The target is phosphoglycolate phosphatase from Synergistota, and the binder is a 123-residue nanobody (VHH).

Target sequence: MTIECVIFDFDMTLVDSSYAVTESMNRVAEKEGLPGVTREDVLSVIGIPIRESWEKIWGRFEESWLTDFRAGFSQQEYAGILPFPGTVRVLEELSTRGVRLGIASNRQKPAPPLQVLKLDGYFDSVVGMDDVERGKPAPDMILKGMSDLGGRPDTTLFVGDTADDMAAGRSAGIRPVGLTTGFFTPEVLYSAGAWRVFDSVEDVLSLFEPGATACD

Starting nanobody: QVQLVESGGGVVQPGRSLRLSCAASGFTSFDFNMGWYRQAPGKQRELVASIFWYIGSTNYADSVKGRFTISRDNSKNTMYLQMNSLKPEDTAVYYCARWSYLSFFRGDDEIYWGQGTQVTVSS

The two are predicted to dock like this:
Amino acid sequence: MTIECVIFDFDMTLVDSSYAVTESMNRVAEKEGLPGVTREDVLSVIGIPIRESWEKIWGRFEESWLTDFRAGFSQQEYAGILPFPGTVRVLEELSTRGVRLGIASNRQKPAPPLQVLKLDGYFDSVVGMDDVERGKPAPDMILKGMSDLGGRPDTTLFVGDTADDMAAGRSAGIRPVGLTTGFFTPEVLYSAGAWRVFDSVEDVLSLFEPGATACD
Amino acid sequence: QVQLVESGGGVVQPGRSLRLSCAASGFTSFDFNMGWYRQAPGKQRELVASIFWYIGSTNYADSVKGRFTISRDNSKNTMYLQMNSLKPEDTAVYYCARWSYLSFFRGDDEIYWGQGTQVTVSS
Repeated sequence: MTIECVIFDFDMTLVDSSYAVTESMNRVAEKEGLPGVTREDVLSVIGIPIRESWEKIWGRFEESWLTDFRAGFSQQEYAGILPFPGTVRVLEELSTRGVRLGIASNRQKPAPPLQVLKLDGYFDSVVGMDDVERGKPAPDMILKGMSDLGGRPDTTLFVGDTADDMAAGRSAGIRPVGLTTGFFTPEVLYSAGAWRVFDSVEDVLSLFEPGATACD
Repeated sequence: QVQLVESGGGVVQPGRSLRLSCAASGFTSFDFNMGWYRQAPGKQRELVASIFWYIGSTNYADSVKGRFTISRDNSKNTMYLQMNSLKPEDTAVYYCARWSYLSFFRGDDEIYWGQGTQVTVSS
């Protein structure tokens, strides 16, 4: 009945990673004398491999540009990562209520970007690909997170934005909550096993109102 | 063991049609794109069409827009390329490819390739 633990995905769940991509591309553009890009430009090529996307945007591609782009995602540099509106509020509110919080991310090491954003203090478990044998949609990192938090399946939520996130939650035996902050529709998220679907991370707080989970 | 297996290539006359298939197996992620690349003799491999698997949104190279249609069948884990109004310049080896739709967010440019299937358009 009562939710005691919440495990979150990171990218496109707590933070809007499209700004980090835009910033890293603009760093390359500035260095190489290329036209700057907008977030809308980046979103228009999501789903195309990087080489083809840059040929579309800039008219050509150089391997050294990819090297420079990747430097923007190093563990020591996370320019352009921005929390969604409401992320800090949700983490503060849940922490104030004594809800134990975790991260389960397919990033190799999600702790460094949490530290840069000063969000690491909210989480008693931070699980990435380096910590498990299998990433999502396998249940491994959610099970590890739940164990780290001392949680039980019936009082733990997993919150994410993708079909893999919903499948991982179901495989772990916990209720998956879907967010439309990524690129997946409510229909796809429900089809992949979402228990509830919301449009923003702060809507998760509605699940902590009296009686919110009683009949579900 | 991950696998991408193409089929449906052949020799056809200009103006005719072919349908390529790519069966995928051994992959565990649902969050991916698939696409068709082609490589003509002496040319670099180029992306022809792509599909974001679950969402269904598509992209096409300008040279094939209106003539080629990419589609998928989730129940068979199979992608298709319907190639209409074929031209001699469509002659190439066609490769099935699969990659994470999150490649930008992770700086990951890994592409899984099939073995390729020959398409020859000649009179």

Numbering runs sequentially along each chain, with no antibody scheme. The site on the target includes a largely nonpolar patch around V21 and V45 to I50, a polar stretch from T162 to D164, and the hydrophobic group F183, F184 and V188. The nanobody's CDR1 loop meets the polar stretch, CDR2 lies against F184 and V188, and CDR3 covers the V21 patch and reaches R70. All structures and outcomes here come from computational models and an assessment of their interfaces, not from measurement. The starting nanobody serves as the first lead.

F30H, in CDR1, is predicted to bind far more weakly than the starting design. The binder's F30 rests against target P137, A163 and A167, and its backbone hydrogen-bonds to D164. With histidine, the complex cannot be modelled reliably. A more polar ring may be a poor match for these nonpolar neighbours.

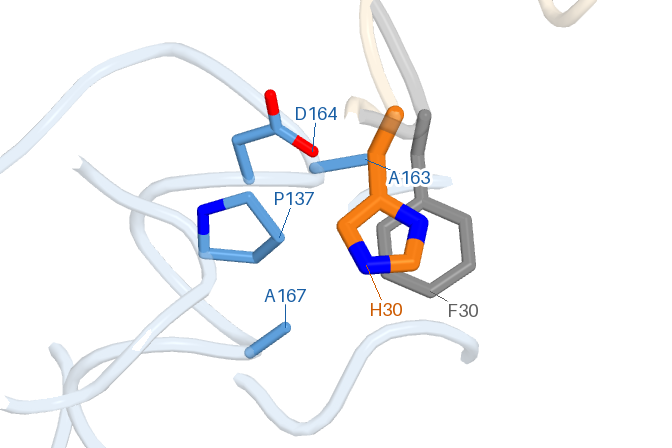
F30H laid onto the earlier pose, with the old side chain in gray, the new one in orange, and target P137, A163, D164 and A167 in blue. Throughout, dashed lines are the polar contacts of just the one model drawn; the text counts only contacts that most of the models share.

With F30L, the nanobody is predicted to bind more tightly, and this candidate becomes the current lead. Leucine keeps the contact with target A163 and the backbone hydrogen bond to D164, while giving up P137 and A167. Fewer contacts do not explain a gain, though a smaller side chain that is still hydrophobic may fit more easily.

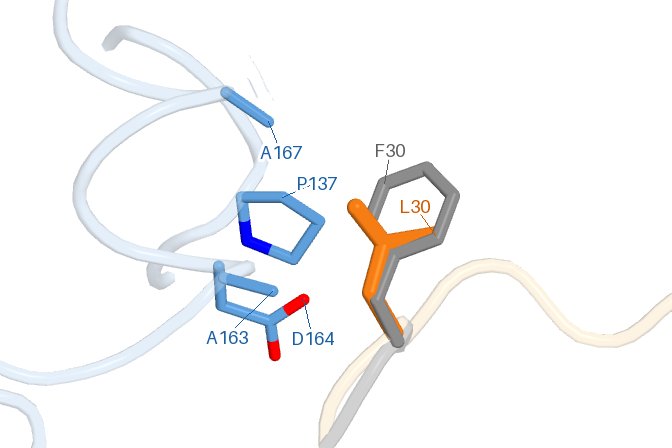
F30L beside target P137, A163, D164 and A167.

D31H, also in CDR1, gives much weaker predicted binding than the current lead. D31 hydrogen-bonds to target T162 and to the backbone of A163 and D164, and it lies against F184. The histidine candidate has no dependable placement. Aspartate's compact carboxylate probably suits these hydrogen bonds well enough to offset the negative charge of nearby D164.

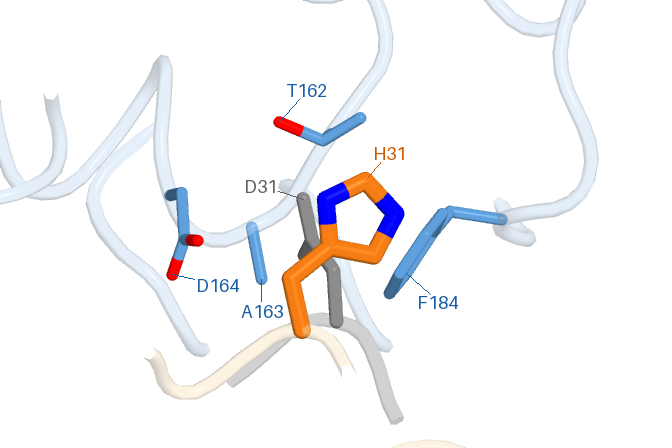
D31H with target T162, A163, D164 and F184.

The CDR3 substitution D108M is predicted to bind far more weakly. D108 only grazes target I50 and R70, yet with methionine the model settles on no trustworthy complex. Such light contacts cannot account for so large a loss. An effect on the loop's own shape is one possibility.

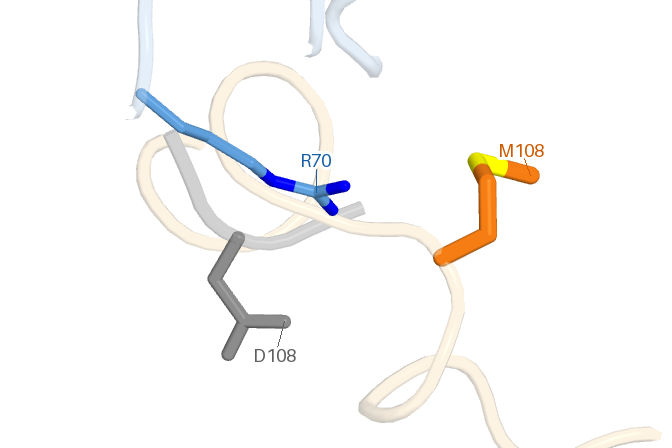
D108M overlaid on the earlier pose, near target R70.

N59Q, in CDR2, leaves predicted binding about the same, and the current lead stays. Both asparagine and glutamine sit against target I48. The amide is retained and the side chain grows by one methylene, which this contact seems to tolerate without benefit.

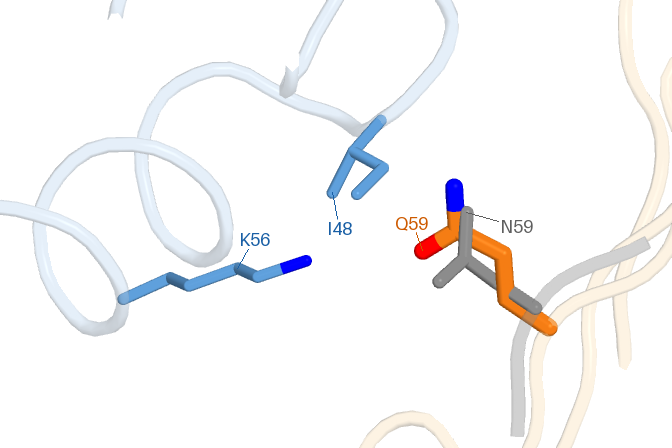
N59Q with target I48 and K56.

For F105Y, in CDR3, the prediction is much weaker binding. The binder's F105 nestles among target M12, S17, S18, V21 and F183, whereas the tyrosine candidate cannot be placed with confidence. Tyrosine adds only a hydroxyl, so this mostly nonpolar pocket may lack either the room or a well-placed hydrogen-bond partner for it.

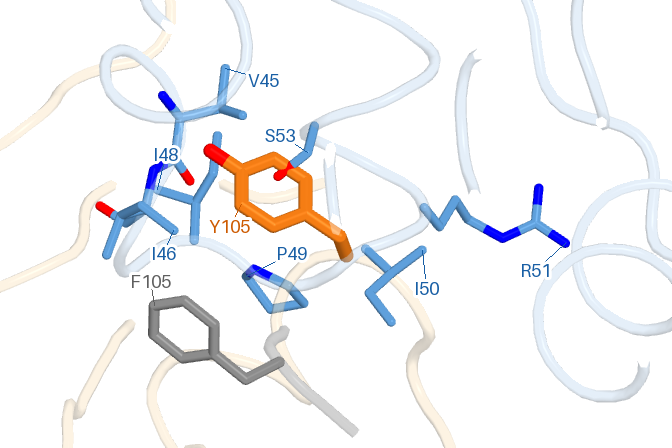
F105Y laid onto the earlier pose, with target V45, I46, I48, P49, I50 and S53.

The candidate carrying I55V, in CDR2, is predicted to bind more tightly and becomes the current lead, with F30L retained. Isoleucine and valine both press against target F184, so the contacts show no clear cause. Valine keeps the branched hydrophobic shape with one carbon fewer, which may sit more comfortably by the ring.

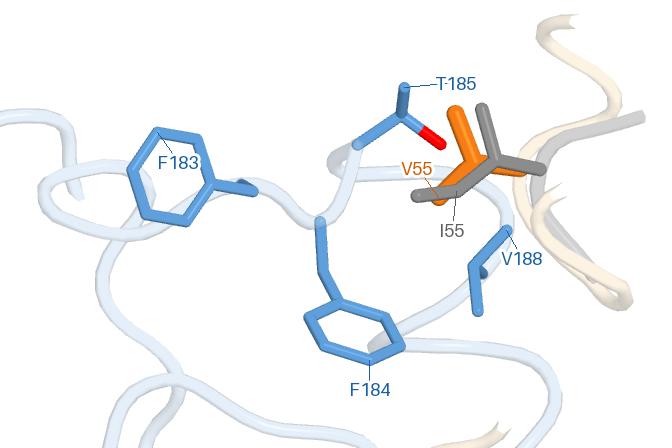
I55V beside target F183, F184, T185 and V188.

V55G is predicted to bind far more weakly than the current lead. Glycine removes the side chain that meets target F184, and no reliable binding arrangement emerges. It also makes the backbone more flexible. Taken with I55V, this suggests that the position accepts trimming but still needs some nonpolar bulk or stiffness.

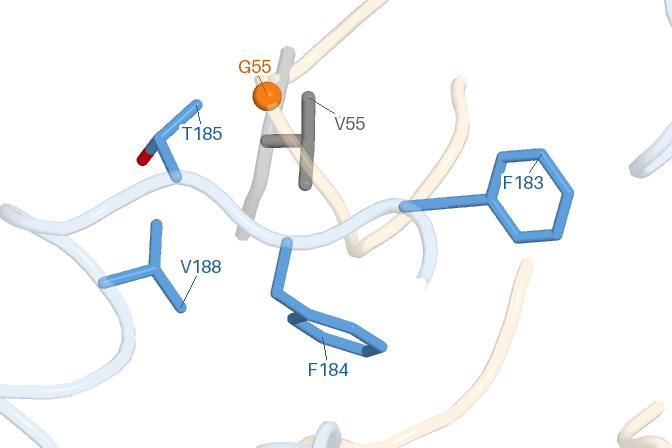
V55G superimposed on the earlier pose, with target F183, F184, T185 and V188.

S103D, in CDR3, makes little difference to predicted binding and is not carried forward. S103 only brushes target I50, and aspartate finds no lasting partner. Elsewhere, the binder's D109 loses its salt bridge to target R70 but also its unfavorable proximity to E63. These two changes may roughly cancel.

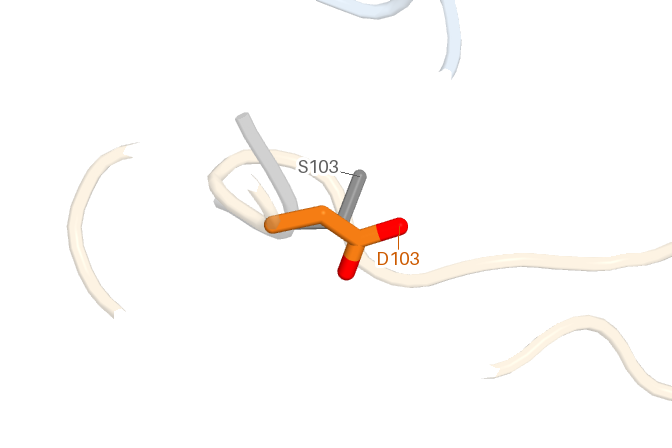
S103D, with no target residue near enough to be drawn.

With D31K, predicted binding is far weaker. The lead's aspartate hydrogen-bonds to target T162 and the backbone of A163 and D164, while the lysine candidate yields no credible complex. A positive charge might seem a natural partner for D164. However, lysine is long and cannot accept hydrogen bonds from backbone amides, which probably matters more here.

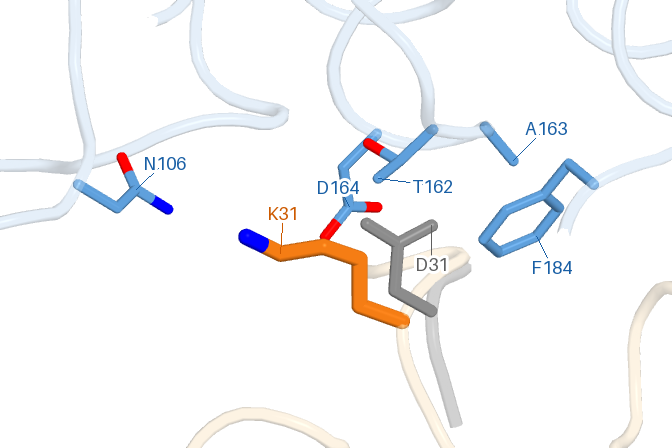
D31K laid onto the earlier pose, among target N106, T162, A163, D164 and F184.

W99E, in CDR3, is predicted to bind much more weakly. W99 hydrogen-bonds to the backbone of target G47 and leans on P49. Glutamate still reaches P49, but the hydrogen bond disappears, the nanobody shifts, and its I111 loses contact with P49. A carboxylate cannot replace the indole NH as a donor, and the large ring may also help seat the loop.

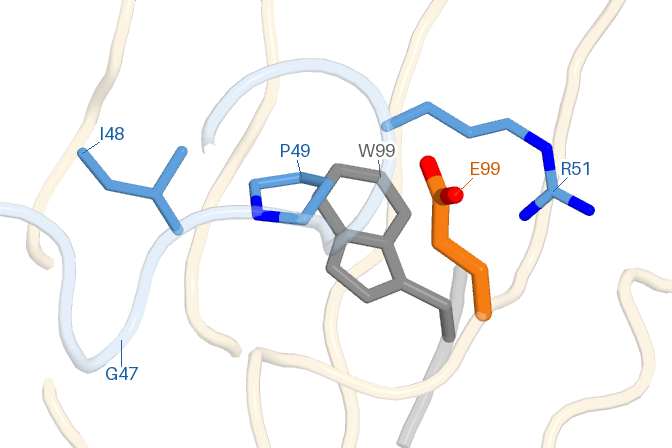
W99E with target G47, I48, P49 and R51.

Y101N, further along CDR3, weakens predicted binding. Y101 spans target I46, F183 and F184, whereas asparagine makes only glancing contact with G47. The binder's D31 also loses its hold on T162 and its hydrogen bond to the A163 backbone. The aromatic ring therefore seems both to cover hydrophobic surface and to support the neighbouring CDR1 contacts.

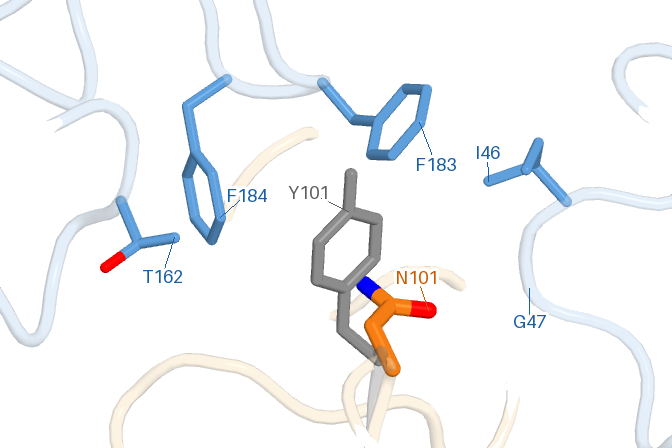
Y101N amid target I46, G47, T162, F183 and F184.

The G107E candidate is predicted to bind about as tightly as the current lead, which is kept. In CDR3, G107 makes a backbone hydrogen bond to target R70. Glutamate only skims that arginine and forms no salt bridge despite its opposite charge. The binder's D109 is no longer close to target E63, which may offset the lost bond.

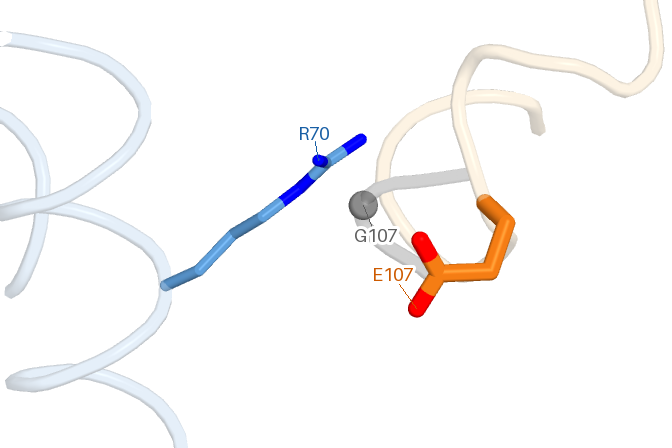
G107E near target R70, with the old binder laid onto the new pose.

S29R, in CDR1, is predicted to bind far more weakly. The serine's hydrogen bond to target D164 becomes a salt bridge, and the binder's D109 is no longer near the like charge of E63. Both changes look favorable, so the contacts leave the loss unexplained. Arginine's bulk, or the cost of stripping water from it, may outweigh the new pairing.

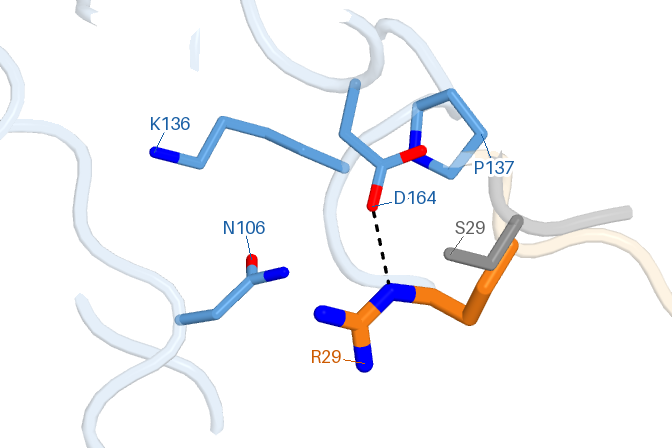
S29R with target N106, K136, P137 and D164.

Predicted binding falls sharply with D31Y. Tyrosine still lies against target T162, D164 and F184, but makes none of aspartate's hydrogen bonds. Meanwhile, the binder's D109 leaves E63 and its R70 salt bridge for P49 and the I50 backbone. Together with the histidine and lysine candidates, this suggests that position 31 depends on precise hydrogen bonding that surface contact alone cannot replace.

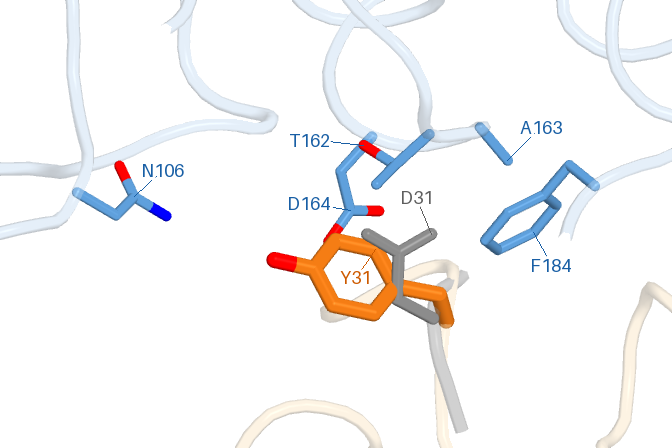
D31Y beside target N106, T162, A163, D164 and F184.

Y54L, in CDR2, is predicted to bind more tightly, and it joins F30L and I55V in the current lead. Tyrosine and leucine both contact target V188, so the gain comes with no new partner at this position. A compact aliphatic side chain may simply match valine better than a larger ring with a polar tip.

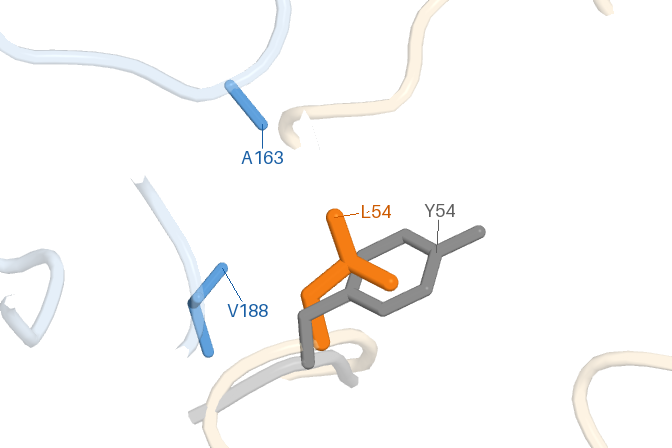
Y54L with target A163 and V188.

With W99V, the nanobody is predicted to bind far more weakly. The lead's tryptophan hydrogen-bonds to the backbone of target G47 and covers P49, while the valine candidate has no convincing modelled position. Valine is hydrophobic but small, and like glutamate it has no side-chain donor. Hydrophobicity alone appears insufficient here.

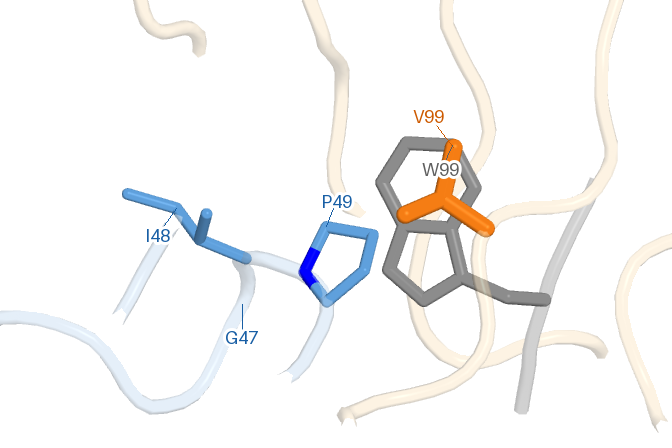
W99V overlaid on the earlier pose, with target G47, I48 and P49.

The best design overall carries F30L, Y54L and I55V. It is predicted to bind far more tightly than the starting nanobody, and its interface is modelled with confidence.

Final nanobody: QVQLVESGGGVVQPGRSLRLSCAASGFTSLDFNMGWYRQAPGKQRELVASIFWLVGSTNYADSVKGRFTISRDNSKNTMYLQMNSLKPEDTAVYYCARWSYLSFFRGDDEIYWGQGTQVTVSS

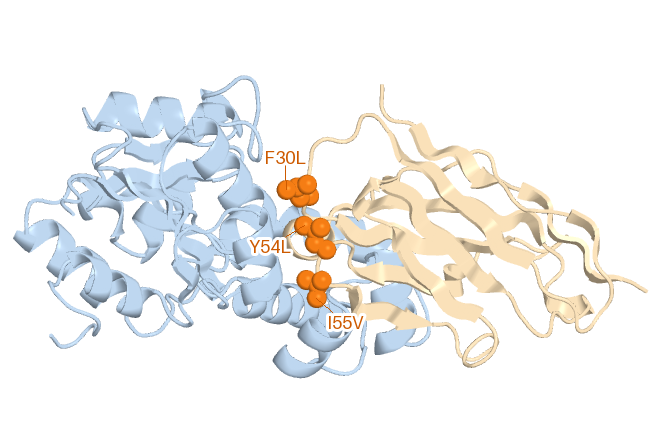
The whole final complex, with the target in pale blue, the binder in pale orange, and the side chains that differ from the start as orange spheres.

Against this target, the predictions favor a binder that combines a precise polar anchor with aromatic CDR3 side chains. The anchor is the binder's D31, which hydrogen-bonds to the target's T162 to D164 stretch, with the small S29 alongside. In CDR3, the preferred residues are tryptophan at 99 for target G47 and P49, tyrosine at 101 for F183 and F184, and phenylalanine at 105 for the pocket around V21. The binder's F104 also covers the V21 patch, and its framework residues Y37 and L47 meet target E52, although no candidate tests these positions.

Around this core, the models prefer modest aliphatic side chains: leucine at 30 against target A163, leucine at 54 against V188, and valine at 55 against F184. Binder positions 59, 103 and 107 tolerate the substitutions tried, with no predicted gain.

The predictions argue against replacing D31 with larger residues, shrinking W99 or Y101, adding polarity at 30 or 105, or reducing 55 to glycine. They also disfavor methionine at 108, even though the aspartate there hardly meets the target. Positive charge near target D164 is no shortcut, since both arginine at 29 and lysine at 31 are predicted to bind far more weakly.